# A minibinder against the sheet of Maturase K

The binder covers a β-sheet face of Maturase K from Rotaria sp. Silwood2, where aromatic and aliphatic side chains lie among charged and polar ones. Its second helix rests on this face, and its second strand pairs with the sheet's edge.

Target sequence: MKSYENISNNFPGGLFKSVTKISLFDERPFQHEFFLKISQSFPLLEQLTIANLRTQNKKSDDDNNEHQPIIKYPHLTKLYLINAHDDYIQQFLLHSKSFLTNYISLSVKYSTLYRVTNDFAREQTRINSVKIKHFFLVGRTIFSKDFCEYFPNL

Starting binder: QEKKRNLAIISIDKNSPDYQALKAKVKAEVKKVRAGGESAVVDLEIFAENFNELIDSLIDELIAKGYDNFIVRIPEEAFEELLSLALNQ

Backbone model:
């Protein structure tokens, strides 16, 4: 397994065909375009860690968001988001932002998951939530009927 | 055939051997950094790598035991204790 650690917004891009594990750490927000660069730079990415507590900046109206490319992660299987702002969980769960090809193991705070999915009811995050097979959850957890139906492949 | 999922829910708390093993490892990392004359604070990157290793070890163990799908959970106060130890708080 080959890794590239401590990638920030200063990452210049490139093509790293042998890297399967990366970590993203910055005090400045990661925007959608940054994740596009990541997916293009690491085509065989399997494991992704994000530590960033800054909200994503959205300067354009919602109509402009309709034209952002959906980012595909064809080999992603492990996603560690315990130390990530809600917006980065949303980056991967919104069907308008990401397409998850494989079943994944998701490590996240329960409270973040609760907010991003709007109490496990939000349709825009349901499609990618089908891909979650394993959870590592931090915090108080309630495994309601709605929760269990929202993650049907657990 | 039954369609019922074989879902396992595993809880880790301050009394679990896995929690105590991670706590000891984080303490050793902090001690090593301070002995090397570097900053006294283990940054979030170092903590996250050690925590991710625990997560991976637990997932591999559960798969080896035959669990198909599972939830592993840790209470917030247990997580915050480990994070505080890494950040010297």

All structures and changes in binding described here are predictions, not measurements. Each variant mutates the current lead, initially the starting binder, and is compared with it.

## The sheet face and its rim

Q: What do F51L and F70Y do together?

A: Binder Phe51 rests against target Ile82 and Phe136, and binder Phe70 against target His134. The variant is predicted to bind worse. Leu51 keeps the same partners and Tyr70 adds a hydrogen bond to target His134, so the local contacts do not explain the decline.

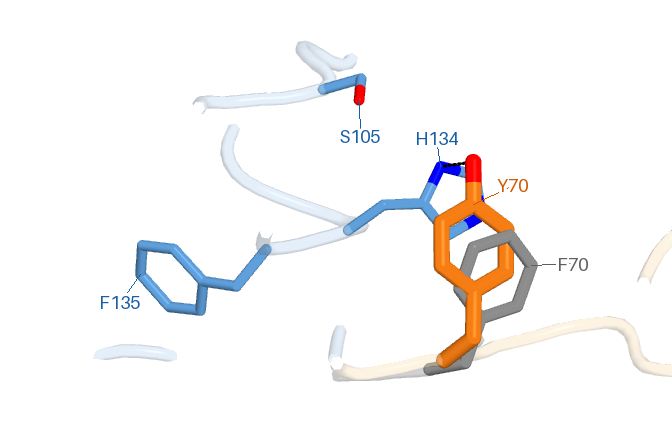
F70Y near target Ser105, His134 and Phe135, with the old side chain gray, the new one orange and target residues blue. Each close-up shows one of several predicted models, with close polar atoms joined by dashes; a bond that most other predictions lack is treated as absent in the text.

Q: How do N52T, L58M and D68E fare?

A: Binder Asn52 hydrogen-bonds to target Thr49, Leu58 grazes target Phe136, and Asp68's backbone bonds to target His134. Predicted to bind better, this variant becomes the current lead. Thr52 preserves the hydrogen bond, and Glu68 adds a salt bridge to target Lys133. Glutamate's longer reach may help, though no mutation is tested alone.

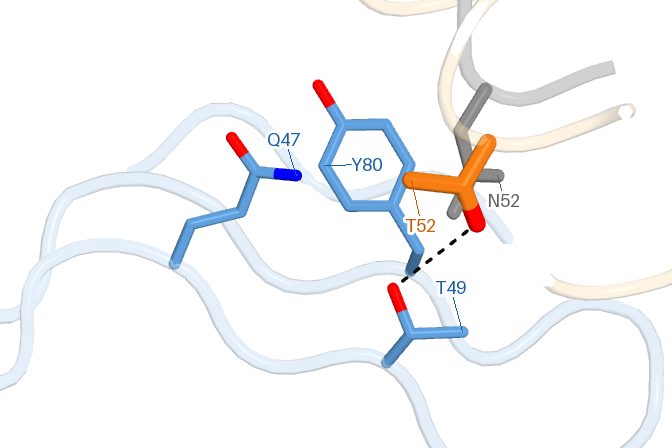
N52T beside target Gln47, Thr49 and Tyr80.

Q: What if E45K and D56K reverse two charges?

A: Binder Glu45 hydrogen-bonds to target Asn6, while Asp56 makes a salt bridge with target Lys78 and a hydrogen bond with target Tyr80. The pair is predicted to be damaging. Those bonds disappear, and target Lys78 may repel the binder's new Lys56.

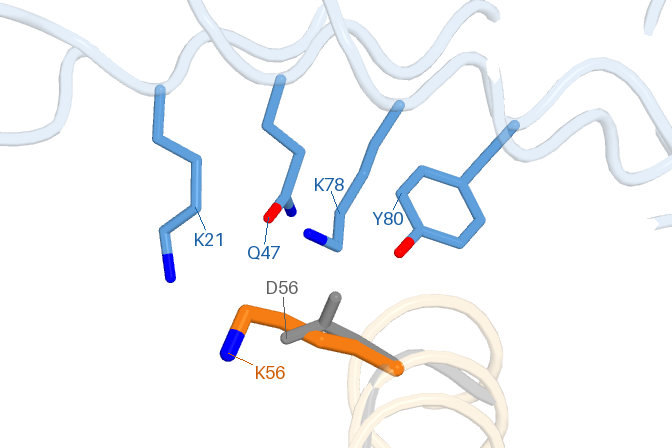
D56K among target Lys21, Gln47, Lys78 and Tyr80.

Q: What follows from R5Y and F47M?

A: Binder Arg5 bonds to the target backbone at Pro152 and Leu154; Phe47 only brushes target Asn83. The variant is predicted to bind worse. Met47 remains marginal and Tyr5 finds no stable partner, suggesting a cost from losing arginine's long, hydrogen-bonding side chain.

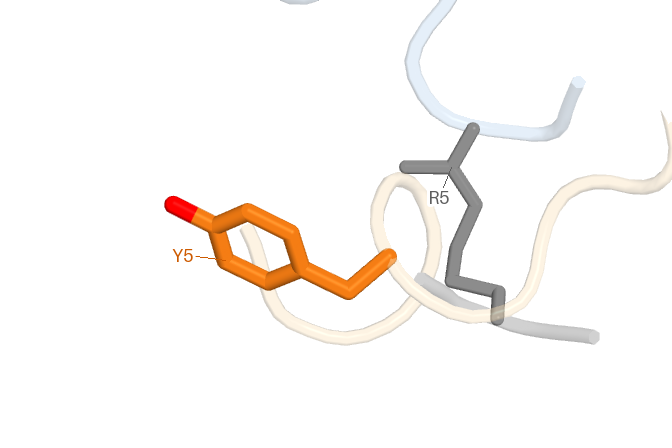
R5Y, with the old binder laid onto the new pose.

Q: How about F51W with F79Q?

A: Both binder phenylalanines touch target Ile82, with Phe51 also meeting target Phe136 and Phe79 target Val138. The change is predicted to be very damaging. Trp51 has no lasting contact and Gln79 retains only target Val138, probably leaving a hydrophobic patch poorly covered.

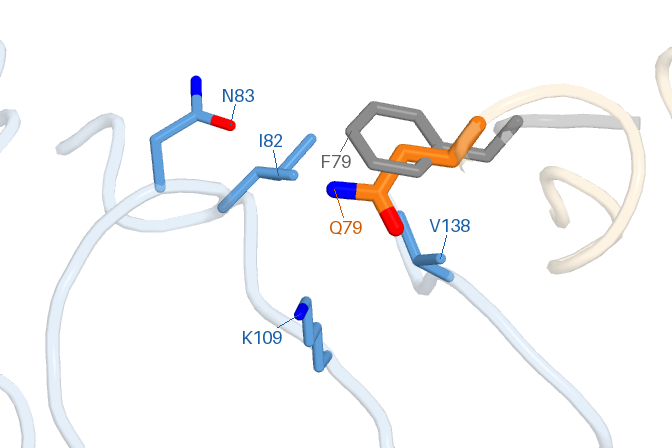
F79Q near target Ile82, Asn83, Lys109 and Val138.

Q: What comes of E49Q, T52L and F79M?

A: Binder Glu49 and Thr52 hydrogen-bond to target Ser23 and Thr49 respectively, and Phe79 spans target Ile82 and Val138. This variant is predicted to bind far worse. The hydrogen bonds vanish and Met79 misses target Ile82; both polar and nonpolar losses may contribute.

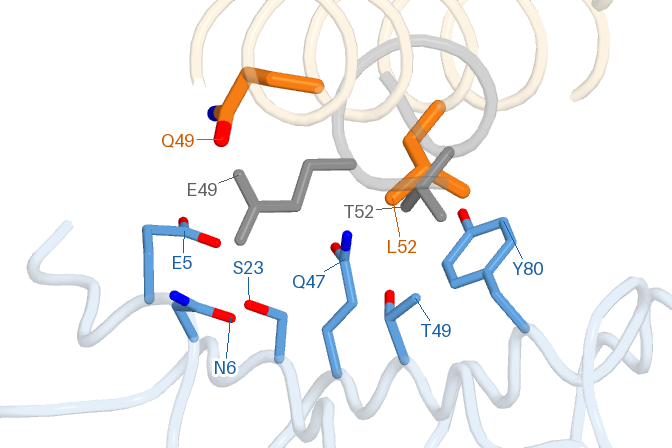
T52L and E49Q with target Glu5, Ser23, Thr49 and Tyr80.

## The sheet edge and the helix beside it

Q: What happens with I59F and V72I?

A: Binder Ile59 skims target Tyr80, Ser105, Ser107 and His134, while Val72 pairs with the target's edge strand and touches its Phe136. The mutations are predicted to be tolerated, with binding about unchanged, and are not kept. Phe59 packs more fully and Ile72 preserves the pairing, but contacts lost at binder Glu45 and Glu49 may offset any gain.

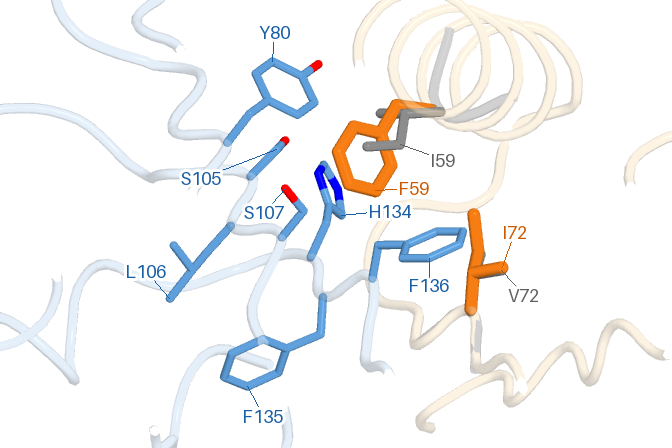
I59F and V72I near target Tyr80, His134, Phe135 and Phe136.

Q: What is the effect of D56I, M58W and R73W?

A: Binder Asp56 bonds to target Lys78 and Tyr80, Met58 grazes target Phe136, and Arg73 hydrogen-bonds to target Thr141. The variant is predicted to bind much worse. All the replacements find packing partners, but apparently too little is gained to repay the lost polar bonds.

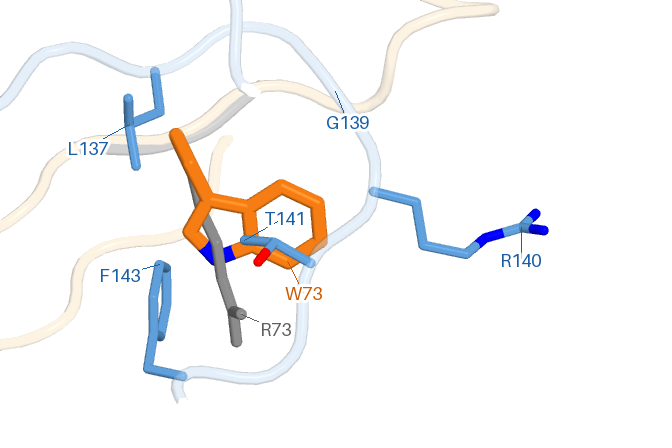
R73W beside target Leu137, Gly139, Thr141 and Phe143.

Q: And F51L, D56W and N69W?

A: Binder Phe51 covers target Ile82 and Phe136, Asp56 bonds to target Lys78 and Tyr80, and Asn69 meets target Lys133, Asn153 and Leu154. The variant is predicted to bind about as well, and the current lead stays. Leu51 disengages, while Trp56 spreads across the sheet and Trp69 adds target Tyr103 and Ile132. Broad packing may compensate for the missing salt bridge.

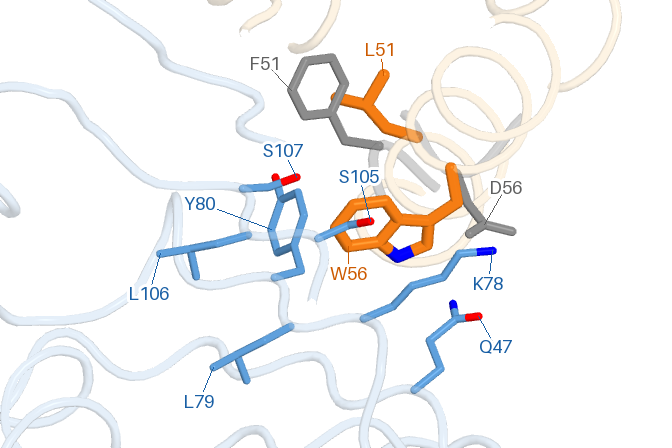
D56W and F51L with target Gln47, Lys78, Tyr80 and Ser105.

Q: Where do E45K, A48V and R73P take the design?

A: Binder Glu45 bonds to target Asn6, Ala48 touches target Asn83, and Arg73 engages target Thr141 and Phe143. The combination is predicted to be severely damaging. Val48 keeps its partner, but Lys45 and Pro73 lose their hydrogen bonds. Proline, lacking a backbone NH, may also disturb the binder's strand.

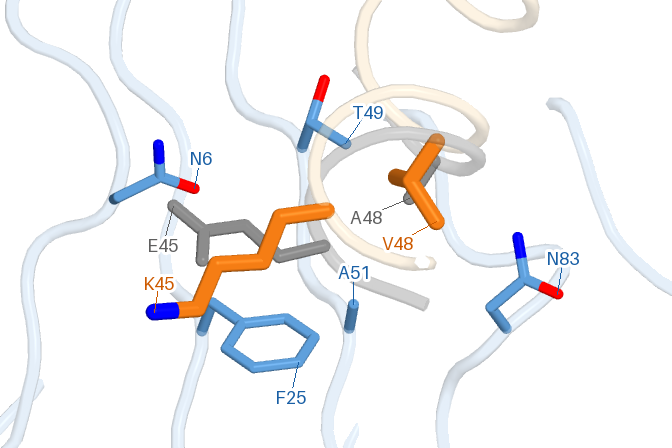
E45K and A48V near target Asn6, Phe25 and Asn83.

Q: How does I59F fare alongside E76M?

A: Binder Ile59 only skims the sheet, and Glu76 forms a salt bridge with target Lys109. The pair is predicted to be advantageous and joins the current lead. Phe59 settles against target Ser105, Phe135 and Phe136, and Met76 against target Lys109, Val138 and Gly139. Added nonpolar packing is a plausible cause, though I59F brings no net gain when paired with V72I.

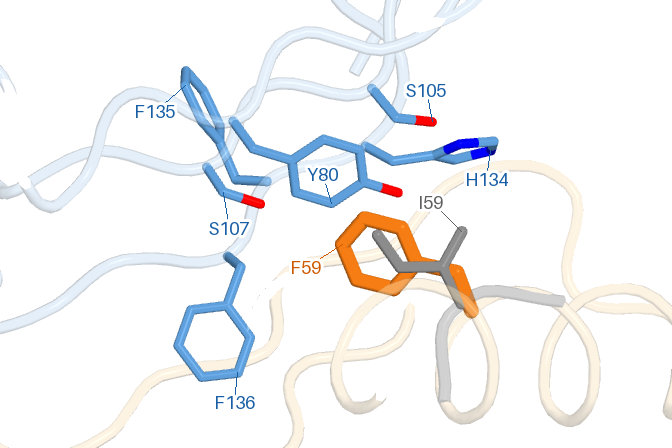
I59F among target Tyr80, Ser105, Phe135 and Phe136.

Q: What do E45K, I63D and V72A change?

A: Binder Glu45 touches target Asn6 and Phe25, Ile63 target His134, and Val72 target Phe136. The variant is predicted to bind worse. Lys45 and Ala72 keep their partners, but Asp63 lets go. That loss, alanine's smaller surface or the charge reversal could each matter.

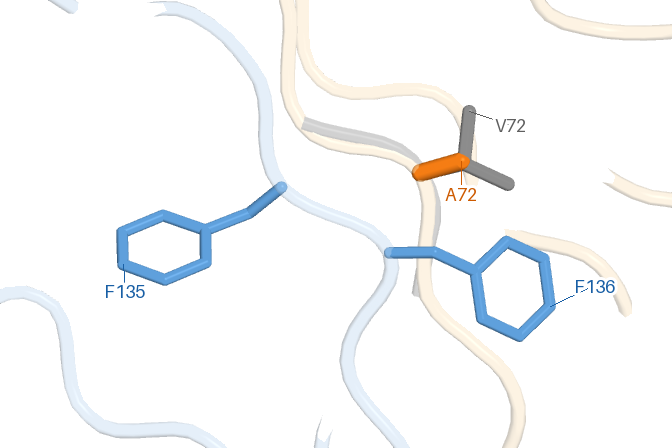
V72A beside target Phe135 and Phe136.

## The flanks of the interface

Q: What results from N69L, M76Q and F79L?

A: Binder Asn69 touches target Leu154, while Met76 and Phe79 gather around target Val138. These mutations are predicted to be highly damaging. Leu69 adds target Lys133, but Gln76 makes only glancing contact and Leu79 offers the same partners a smaller side chain. Thinner hydrophobic cover is a likely reason.

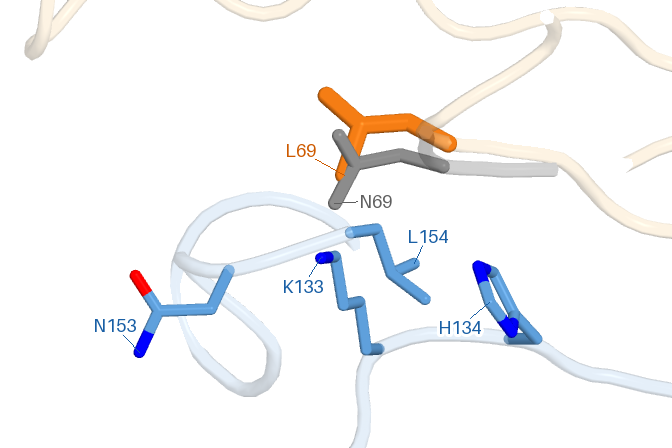
N69L near target Lys133, His134, Asn153 and Leu154.

Q: What about E2L and K3L?

A: Binder Glu2 and Lys3 lie in the N-terminal loop, without stable target contact. The swap is predicted to be tolerated, with no clear gain, and is not retained. Neither leucine engages the target, which probably explains the indifference.

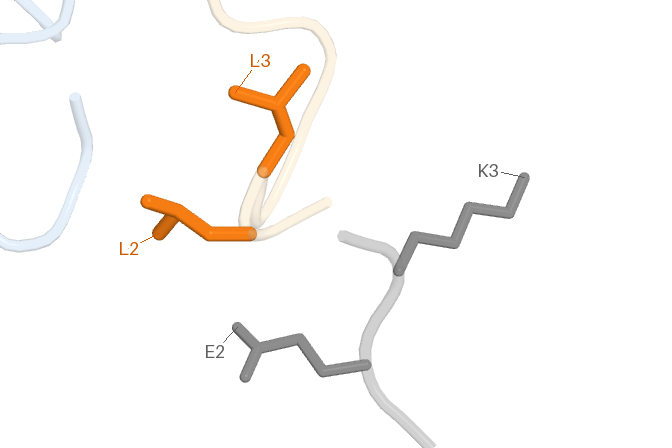
E2L and K3L, with the old binder laid onto the new pose.

Q: How do R5Q, L44N and F51M behave?

A: Binder Arg5 now has no steady partner, Leu44 sits on target Ala51, Leu53 and Asn83, and Phe51 on target Ile82 and Phe136. The variant is predicted to bind worse. Gln5 bonds to target Asn153's backbone, but Asn44 loosens and Met51 disengages, so lost packing seems to dominate.

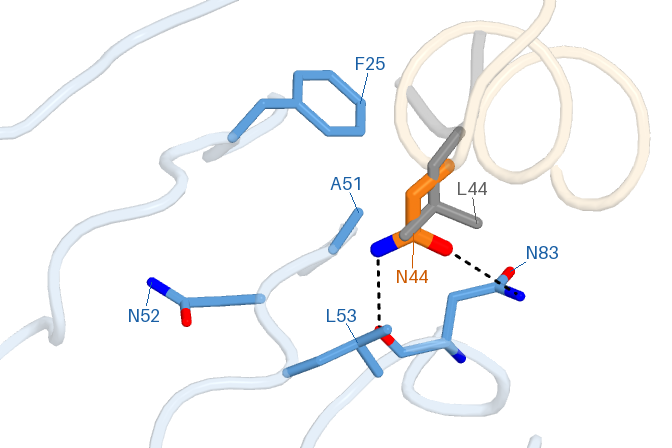
L44N among target Phe25, Ala51, Leu53 and Asn83.

## The whole interface

The best design carries N52T, L58M, I59F, D68E and E76M, and is predicted to bind far better than the start.

Final binder: QEKKRNLAIISIDKNSPDYQALKAKVKAEVKKVRAGGESAVVDLEIFAENFTELIDSMFDELIAKGYENFIVRIPMEAFEELLSLALNQ

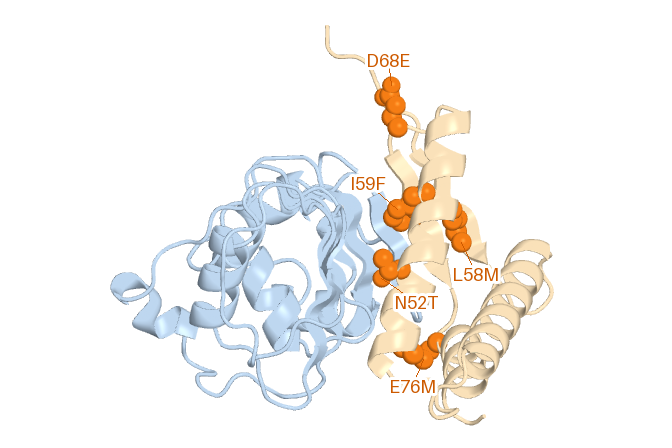
The final complex, with the target pale blue, the binder pale orange and side chains that differ from the start as orange spheres.

The predictions favor a binder whose residues 70, 72 and 74 pair backbone to backbone with the target's sheet edge, with hydrophobic side chains covering the adjoining face. Binder Phe51, Ile55, Met58 and Phe59 surround target Phe136, binder Met76 and Phe79 cover target Val138, and binder Leu44 meets target Leu53.

They also favor matched polar groups: binder Thr52 with target Thr49, binder Arg73 with target Thr141, and binder Asp56 with target Lys78, although tryptophan at 56 is tolerated in one combination.

On the binder, they discourage replacing Phe79 or Arg73, placing lysine at 45 or 56, and swapping Leu44, Ile63 or Met76 for polar residues. Because every variant combines mutations, these preferences for single positions remain inferences.